# Designing a minibinder against a PH domain-containing protein

The target is a PH domain-containing protein from Gammaproteobacteria.

Target sequence, possibly one domain of the protein: MIDQTDKHLKEWVATIEDNITVSLEAPTDLKDKEQRVIWLYLIDLAEMTPHQESKKSNWRIFLRYLVTVSATPPEEAHRLLGKLLLATLESSEFEVEPEPIPVSLWTAFGIIPRPAFMLRVPLNTKKLDRKSKPVLNLVAHTPQR

Starting binder sequence: SLLEEIADRLARKYGFNPEHNARNYRFIRRLFRREFRRFGGDIIEAVLAILRVFQRFIRRHRDRFDAYYRNGGDDNVLTERMERELERALEAA

In silico complex, binder last:
């Protein structure tokens, strides 16, 4: 299930930029200056706000991936990250989490803070009797949010 | 350019587009361009700040935006007062 999500994201990134390394590992500073790497690091699972009135919750569960890019020169990393952000904003499936990435996360990786965003990816459950989905605030909603 | 595509996509995300609410769309696009310059070309941080501010702003004006979306987004939902409120919120962010 998570491994299927990982594969899905790698395929999605391939539609955005060709000939680039996509890594699921924690981001690092690259030793090879010729390399370009898109990092998609799974942080945890998150829950959407439940509907309080329902006997059955309409919760959606999302995987949270940190998205960042290593490339030389820095302008190339920024360009790629911007393309990824634009593709996420255009997607009906994925969402950008707007909260700042905590500095403690970068400390845990052993690197200094760098441009990045958090990607929310829905976790496909086998049954959602109510898949009304939305997305919820999606888009946070297309014009809904 | 990438910046203009992002600005257009963000504006449309909130229901602003040149076909249905051109005045508000133009205001929003000017506001986003200013925000991008304020962050010195750090597009990611500018977009995240915009998303946070708009999330709170739409919630604060929830009834008006719900009615606007229900009616298909066919009018300029922002008043001049709301435009100034939004400008101040972005400057503070």
């Amino acid at each position: 299930m998570i491994d299927q999500t990982d594969k899905h994201l790698k395929e999605w990134v391939a539609t955005i930029e060709d000939n680039i390394t996509v890594s699921l590992e924690a981001p690092t500073d690259l030793k090879d200056k010729e390399q370009r790497v898109i990092w998609l690091y799974l942080i945890d699972l998150a829950e959407m706000t439940p509907h309080q009135e329902s006997k059955k919750s309409n919760w959606r569960i999302f995987l949270r991936y940190l998205v960042t890019v290593s490339a030389t020169p820095p302008e190339e990393a920024h360009r790629l990250l911007g393309k990824l952000l634009l593709a996420t904003l255009e997607s009906s499936e994925f969402e950008v989490e707007p909260e700042p990435i905590p500095v403690s996360l970068w400390t845990a990786f052993g690197i200094i803070p760098r441009p990045a965003f958090m990607l929310r990816v829905p976790l496909n459950t086998k049954k959602l009797d109510r898949k009304s989905k939305p997305v919820l605030n999606l888009v946070a909603h297309t014009p809904q949010r | 350019s990438l910046l203009e595509e992002i600005a257009d996509r963000l504006a449309r995300k909130y229901g602003f587009n040149p076909e249905h609410n051109a005045r508000n769309y133009r205001f929003i696009r000017r506001l986003f361009r200013r925000e991008f310059r304020r962050f010195g070309g750090d597009i990611i941080e500018a977009v995240l700040a915009i998303l946070r501010v708009f999330q709170r702003f739409i919630r604060r004006h929830r009834d008006r935006f719900d009615a606007y979306y229900r009616n298909g987004g066919d009018d300029n939902v922002l008043t001049e007062r709301m435009e100034r409120e939004l400008e101040r919120a972005l400057e503070a962010a």

Every structure and every effect on binding described here is a computer prediction, not a measurement.

## 1. Leu48Gln

What happens when Leu48, in the binder's third helix, becomes a polar glutamine?

Leu48Gln is predicted to be strongly beneficial, and this variant replaces the starting design as the baseline, the best design so far. Leucine only packs against Pro98 in a loop of the target. Glutamine keeps that contact and adds hydrogen bonds to the backbone of the target's Glu97 and Glu99. Loops often leave backbone groups exposed, and an amide can pair with them where a hydrocarbon cannot. That probably explains the gain, which comes even though the binder shifts and its Arg52 loses touch with the target's Pro100.

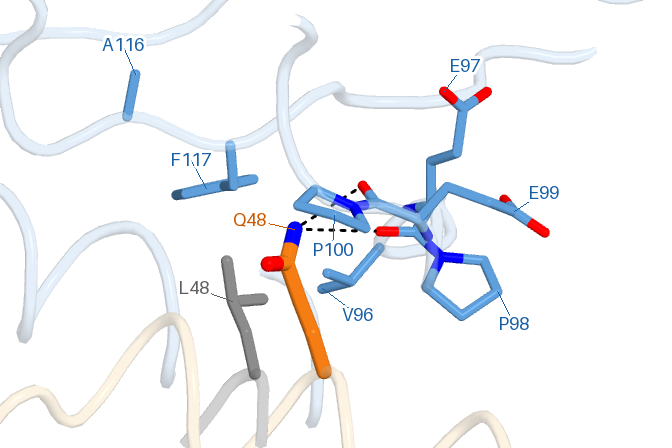
Leu48Gln beside target residues Glu97, Pro98 and Glu99, with the old side chain in gray, the new one in orange and the target in blue. Only one of the repeated predictions is pictured each time, with dashes for its possible hydrogen bonds; the description keeps to bonds found in a majority of the models.

## 2. Arg62Ala

Does trimming Arg62, farther along the binder's third helix, to alanine make a difference?

The mutation is predicted to be neutral, so the baseline stands. Neither side chain makes a lasting contact with the target. The binder settles a little differently, but the arginine's length and charge appear to contribute little here.

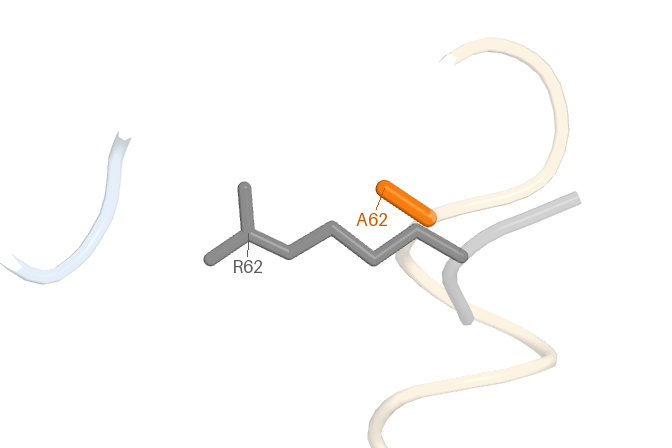
Arg62Ala, with no target residue near enough to be drawn.

## 3. Gln55Asn + Phe65Leu

How does the binder fare with smaller side chains at positions 55 and 65 of its third helix?

Gln55Asn + Phe65Leu is expected to enhance affinity, and both mutations join the baseline. Gln55 only grazes the target's Pro98, and the shorter asparagine has no stable contact. Position 65 has none before or after. The binding pose moves, but the contacts do not explain the gain, and neither mutation can be credited alone.

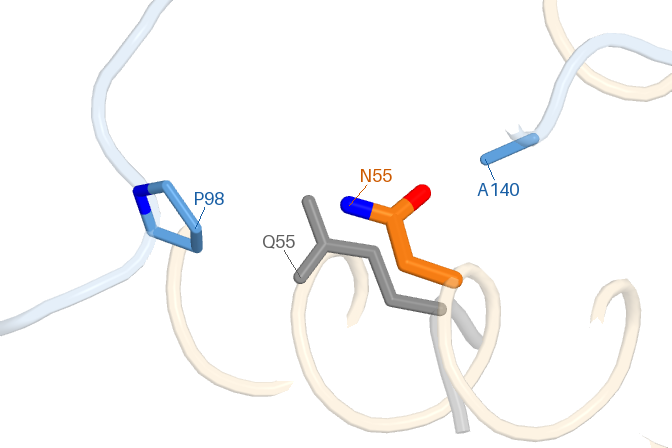
Gln55Asn with the target's Pro98 and Ala140.

## 4. Ile44Thr + Arg52Met

What follows when the binder's third helix takes a polar threonine at position 44 and an uncharged methionine at 52?

This pair is predicted to be deleterious and is not kept. Ile44 rests on a hydrophobic patch formed by the target's Leu81, Leu85 and Phe117. Threonine loses Leu85, though it touches Ala116 and hydrogen-bonds to its backbone. Met52 still packs on the target's Pro98 but cannot donate arginine's hydrogen bond to that residue's backbone.

The binder's Gln48 also loses its bonds to the target's Glu97 and Glu99, while its Tyr69 picks up the target's Val139. A looser hold on the loop around Pro98 is a plausible cause, although either mutation could be responsible.

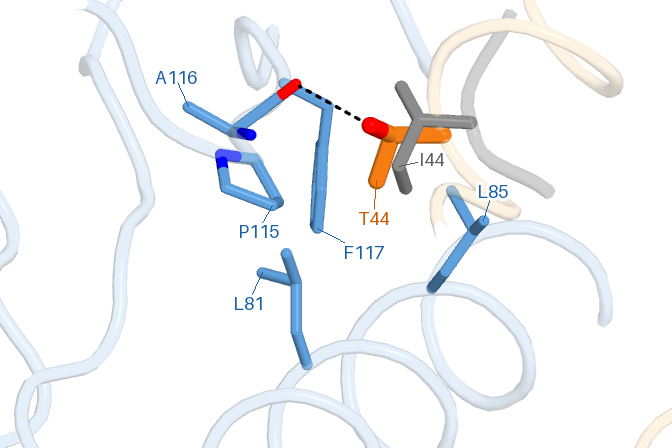
Ile44Thr among the target's Leu81, Leu85, Ala116 and Phe117.

## 5. Leu51Gln

What does a leucine-to-glutamine swap do at binder position 51, one helical turn from Gln48?

Leu51Gln is expected to reduce affinity, leaving the baseline unchanged. Leucine packs against the target's Val96 and Pro98. Glutamine retains these contacts and even hydrogen-bonds to the backbone of Val96. Elsewhere, the binder's Tyr69 gains the target's Asn137, but its Leu10 comes away from the target's Leu89.

Burying an amide means stripping water from it, and the new bond may not repay that cost between nonpolar side chains. An added hydrogen bond does not by itself make a better design.

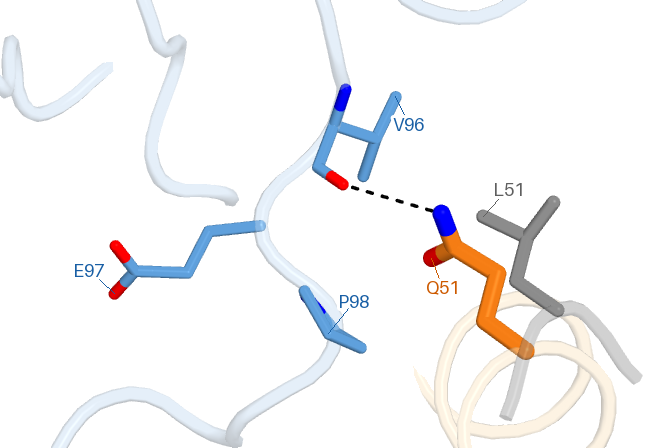
Leu51Gln next to the target's Val96, Glu97 and Pro98.

## 6. Tyr14Gln + Asn55Tyr

What if the binder gives up a tyrosine in its first helix and gains one in its third?

The prediction for Tyr14Gln + Asn55Tyr is deleterious, and the variant is set aside. Position 14 has no persistent contact in either form, whereas Tyr55 reaches the target's Pro98, which asparagine does not. The binder moves, and its Lys13 now packs on the target's Leu89 and bonds to the backbone of Thr88 and Ser91.

However, the binder's Leu2 leaves the target's Gly82 and Leu86, and its Val47 leaves Leu85. Losing this packing along the target helix seems to outweigh the new contacts.

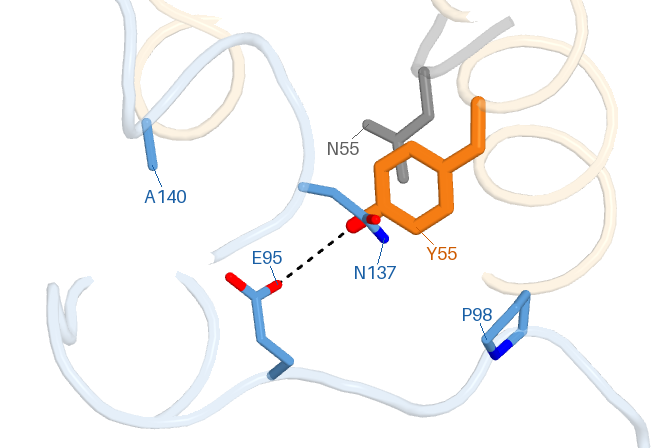
Asn55Tyr with the target's Glu95, Pro98, Asn137 and Ala140.

## 7. Leu2His + Arg52Met

How does histidine at the start of the binder's first helix combine with methionine at position 52?

Together they are expected to reduce affinity sharply, so neither is adopted. In the baseline, Leu2 lies against the target's Gly82 and Leu86, and Arg52 bonds to the backbone of Pro98. The variant yields no reliable binding arrangement, so its contacts cannot be read. Putting a polar ring on a nonpolar surface while removing a hydrogen-bond donor could weaken separate parts of the interface at once.

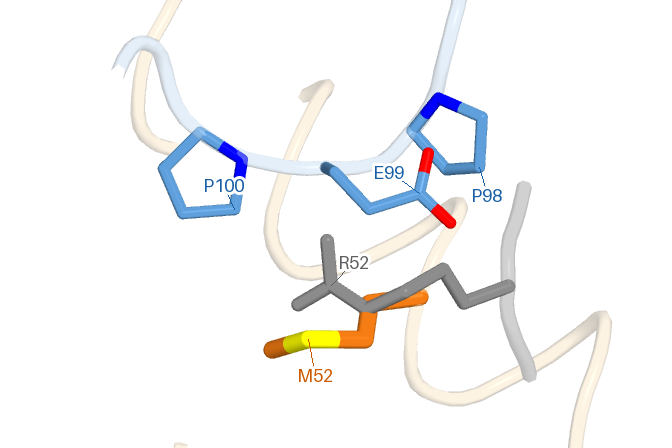
Arg52Met near the target's Pro98, Glu99 and Pro100.

## 8. Leu10Val + Lys13Pro

What comes of placing valine at position 10 and proline at 13 in the binder's first helix?

The combination is predicted to be strongly deleterious and is dropped. Leu10 normally packs on the target's Leu89, while Lys13 has no regular partner. The variant cannot be placed on the target with confidence, so any explanation rests on general chemistry. Valine has a shorter reach than leucine, and proline lacks the backbone NH that a helix needs, so it may distort the helix carrying Leu2, Ile6 and position 10.

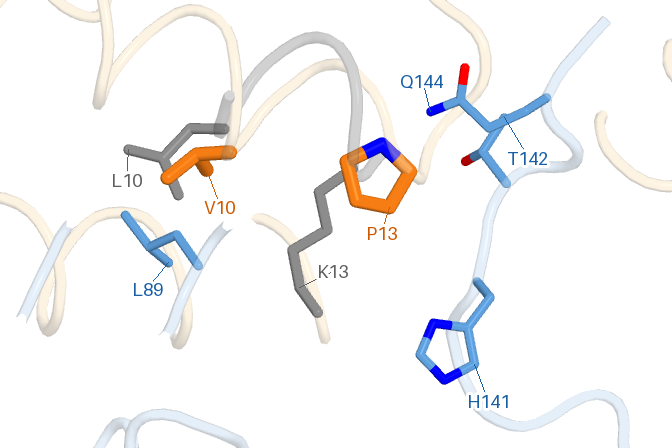
Leu10Val + Lys13Pro, laid onto the baseline's pose, with the target's Leu89, His141, Thr142 and Gln144.

## 9. Leu2Ile + Gln48Arg

What is the effect of isoleucine at binder position 2 together with a positively charged arginine at 48?

A large loss of affinity is expected, and the baseline is retained. Ile2 still touches the target's Gly82 but no longer Leu86. Arg48 packs on the target's Pro98, yet bonds to the backbone of Ala116 instead of Glu97 and Glu99.

Nearby glutamates might seem to invite a positive charge, but glutamine engages their backbone, and the longer arginine forms no salt bridge with them. Both mutations give up contacts, so either may drive the loss.

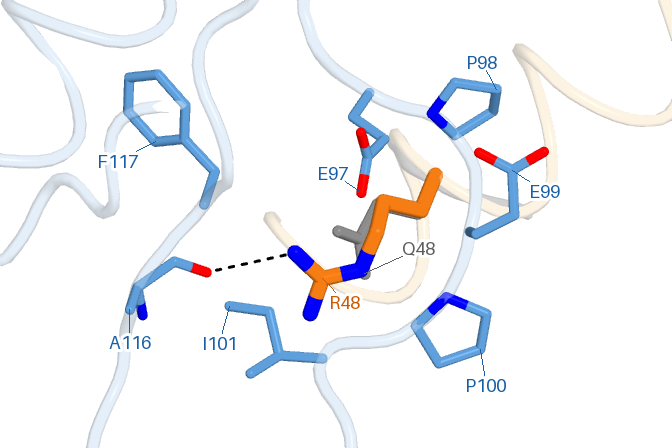
Gln48Arg with the target's Glu97, Pro98, Glu99 and Ala116.

## 10. Arg52Thr + Tyr69Asp

How does the binder respond when Arg52 and Tyr69, both in its third helix, become short polar residues?

This variant is predicted to be deleterious and is not carried forward. Thr52 only brushes the target's Pro98 and makes no bond to its backbone. Tyr69 has a backbone hydrogen bond with the target's Arg145, whereas Asp69 merely skims Asn137 and Leu138. The pose changes, and the binder's Gln48 loses its bond to the target's Glu97. This hints that Arg52 helps keep Gln48 in place, though its role is not isolated.

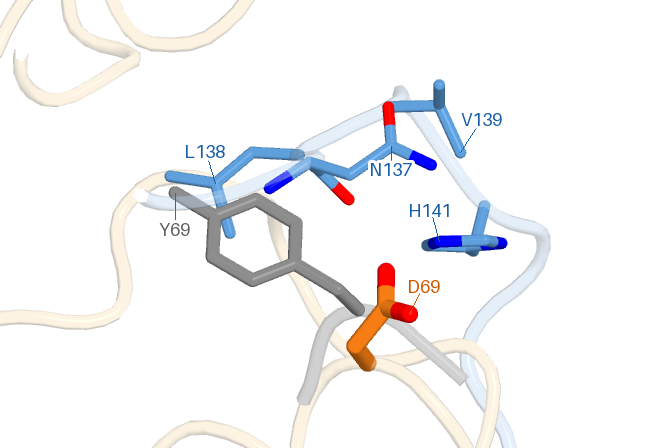
Tyr69Asp, with the baseline binder laid onto the new pose, near the target's Asn137, Leu138 and Val139.

## 11. Leu2Ile + Arg52Met

What happens when the binder keeps Gln48 but carries isoleucine at position 2 and methionine at 52?

Leu2Ile + Arg52Met is expected to reduce affinity greatly, and the baseline holds. Ile2 again keeps the target's Gly82 and misses Leu86, perhaps because it branches closer to the backbone than leucine does. Met52 touches the target's Pro98 without bonding to it, the binder shifts, and its Gln48 lets go of the target's Glu97. Every variant lacking Leu2 or Arg52 falls behind, but each carries a second mutation, so the individual costs remain unknown.

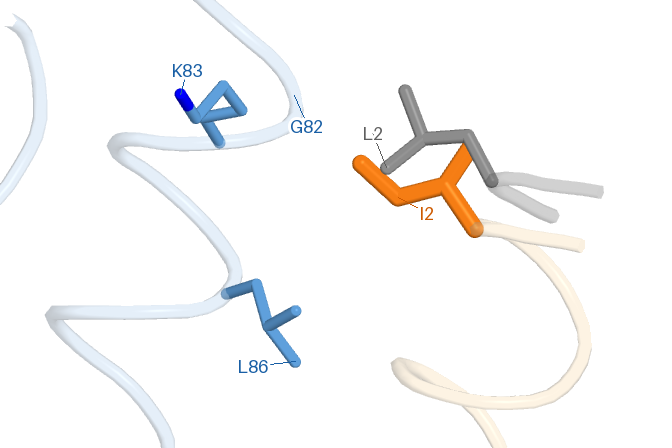
Leu2Ile against the target's Gly82, Lys83 and Leu86.

## 12. Leu10Trp + Val47Trp

What does tryptophan do at both position 10 in the binder's first helix and position 47 in its third?

The double mutation is predicted to be severely deleterious and is discarded. Leu10 and Val47 pack on the target's Leu89 and Leu85, which lie a turn apart on one helix. With the tryptophans, no dependable pose emerges. Their large rings probably crowd this part of the interface or disturb the binder's own helix packing.

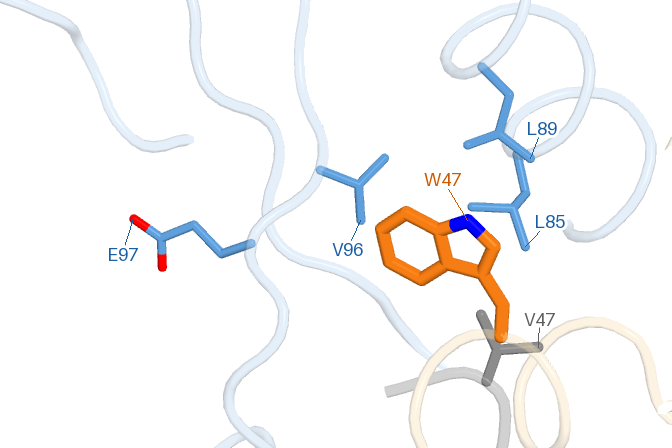
Val47Trp with the target's Leu85, Leu89, Val96 and Glu97.

## 13. Ile44Leu

How much does it matter whether binder position 44 holds isoleucine or its isomer leucine?

It matters a great deal: Ile44Leu is predicted to be strongly deleterious, so isoleucine stays. Leucine keeps the target's Leu85 and Phe117 and adds Pro115 and Ala116, but loses Leu81. As the binder shifts, its Gln48 loses the bond to the target's Glu97.

The binder's Ile58 gains the target's Leu138, and its Glu5 moves away from the like-charged Glu90 of the target, yet these changes do not compensate. Since threonine also features in a poorer variant, this site appears to want both isoleucine's shape and its nonpolar character.

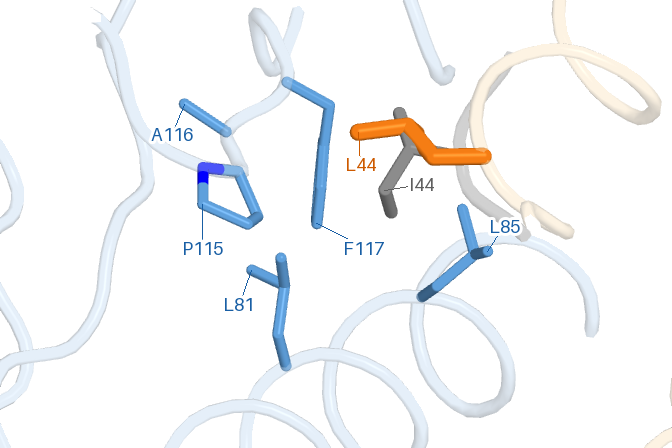
Ile44Leu among the target's Leu81, Leu85, Pro115, Ala116 and Phe117.

## 14. Arg9Ala + Asp66Asn

What results from removing a positive charge from the binder's first helix and a negative one from its third?

Arg9Ala + Asp66Asn is predicted to be beneficial and becomes the new baseline. Arg9 packs on the target's Leu86 and Glu90 and forms a salt bridge with the latter. Alanine gives these up and touches Leu89. Asn66 packs on the target's Leu138, where aspartate has no stable contact.

In the adjusted pose, the binder's Ile44, Val47 and Val77 gain the target's Pro115, Leu89 and Val139, respectively, and its Glu5 no longer sits close to the target's Glu90. Broader nonpolar packing and less repulsion may be worth more than the salt bridge, although the credit cannot be divided between the mutations.

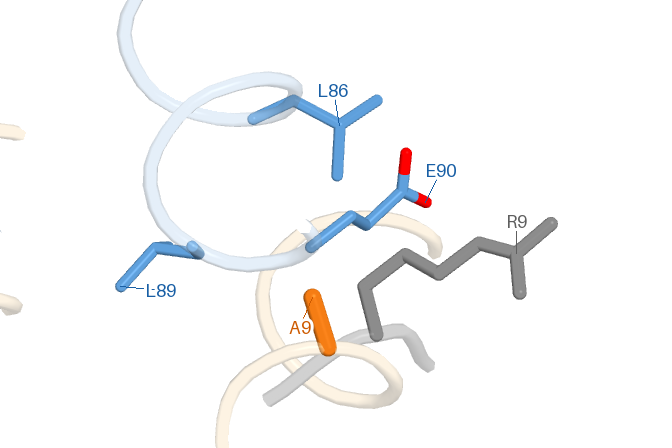
Arg9Ala facing the target's Leu86, Leu89 and Glu90.

## 15. Leu31Ala + Leu51Gln

How does glutamine at position 51 fare on this baseline, alongside alanine at 31 in the binder's second helix?

The pair is expected to reduce affinity substantially and is rejected. Position 31 makes no sustained target contact either way. Leu51 packs on the target's Val96, while glutamine touches Val96 and Pro98 and again bonds to the Val96 backbone. The binder moves, and its Val77 loses the target's Val139. The result agrees with variant 5. Its greater size might reflect poorer internal packing without Leu31, but the baseline differs too.

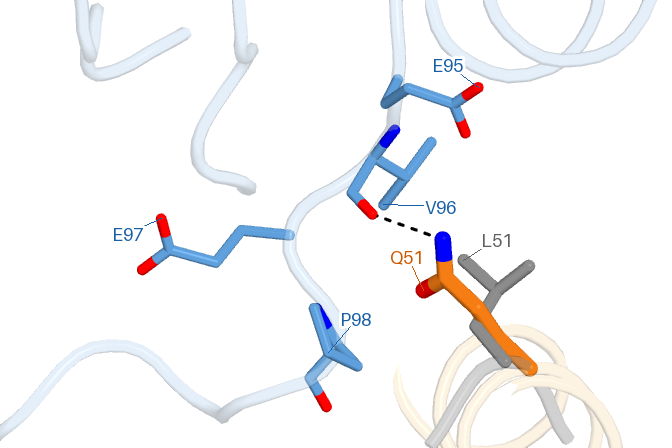
Leu51Gln with the target's Glu95, Val96, Glu97 and Pro98.

## 16. Lys13Arg + Phe54Leu

What do two conservative swaps, at position 13 in the binder's first helix and 54 in its third, achieve?

Lys13Arg + Phe54Leu is predicted to be neutral, and the baseline is kept. Lys13 now packs on the target's Leu136, whereas arginine hydrogen-bonds to the backbone of Leu89, Ser91 and Phe94. Position 54 has no steady partner in either form. The pose shifts and the binder's Val77 leaves the target's Val139, so gains and losses may cancel.

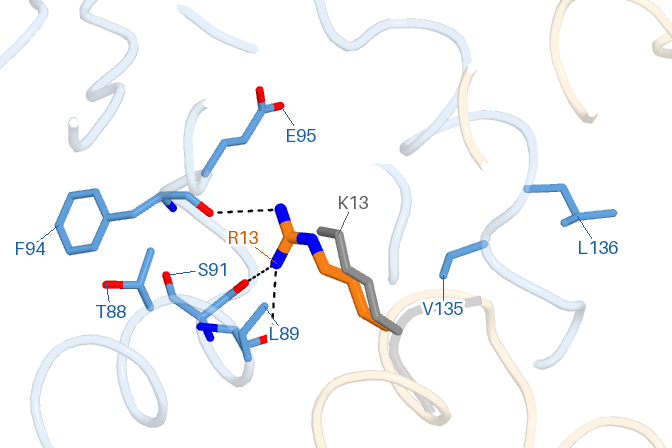
Lys13Arg with the target's Leu89, Ser91, Phe94 and Leu136.

## 17. Lys13Arg

What does the binder's Lys13Arg mutation do by itself?

Alone, it is also predicted to be neutral and is not adopted. Arginine again trades the target's Leu136 for backbone bonds to Leu89, Ser91 and Phe94, and here it packs on Leu89 too. Meanwhile, the binder's Ile44 and Val77 lose the target's Pro115 and Val139, respectively. The new bonds seem only to replace lost packing, and the similar outcome suggests that Phe54Leu has little effect.

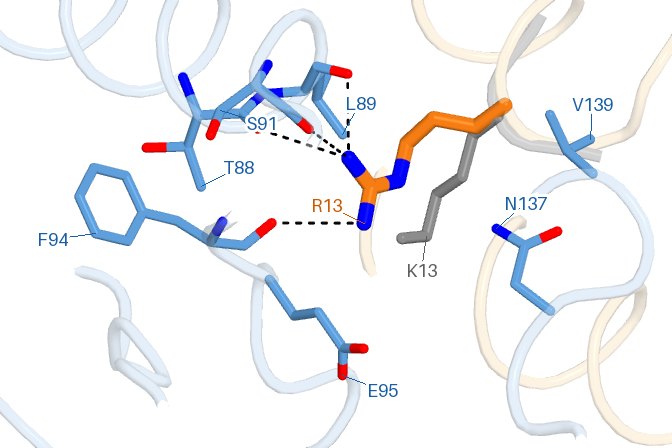
Lys13Arg with the target's Thr88, Leu89, Ser91 and Phe94.

## The best design and what the target favors

The best design is variant 14, which carries Arg9Ala + Leu48Gln + Gln55Asn + Phe65Leu + Asp66Asn. Its interface is modelled with confidence, and it is expected to enhance affinity greatly over the starting design.

Final binder sequence: SLLEEIADALARKYGFNPEHNARNYRFIRRLFRREFRRFGGDIIEAVQAILRVFNRFIRRHRDRLNAYYRNGGDDNVLTERMERELERALEAA

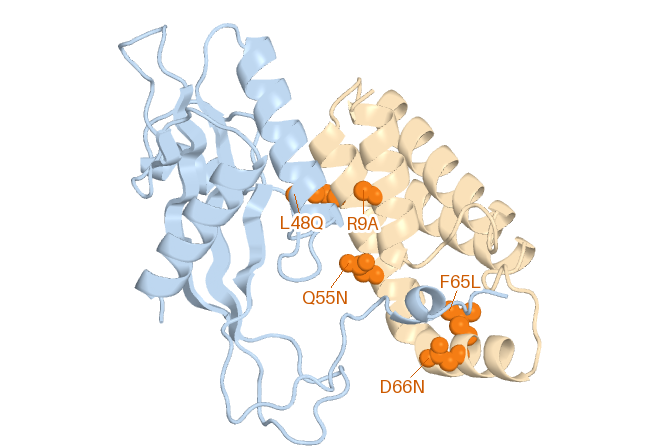
The whole final complex, with the target in pale blue, the binder in pale orange and the side chains that differ from the start as orange spheres.

The predictions favor closely fitted aliphatic side chains along the target helix bearing Leu81, Leu85, Leu86 and Leu89. The binder supplies Leu2, Ile6, Leu10, Ile44 and Val47, with the clearest evidence for isoleucine at 44. A small residue suits position 9, at least alongside Asn66.

At the target loop from Val96 to Glu99, they favor binder side chains that bond to the backbone, above all Gln48 and probably Arg52, with a nonpolar Leu51 against Val96. At the periphery, the binder's Lys13 and Tyr14 meet the target's Leu136, its Leu65 and Asn66 meet Leu138, and its Phe16 and Val77 meet Val139. Binder positions 54 and 62 appear tolerant, and 13 accepts lysine or arginine.

The predictions argue against glutamine at binder position 51 and leucine at 44. Judging from paired mutations, they also discourage replacing Leu2 or Arg52, arginine at 48, tryptophans at 10 and 47, and proline within the first helix. Above all, they favor new contacts that leave the existing helix packing and loop hydrogen bonds intact.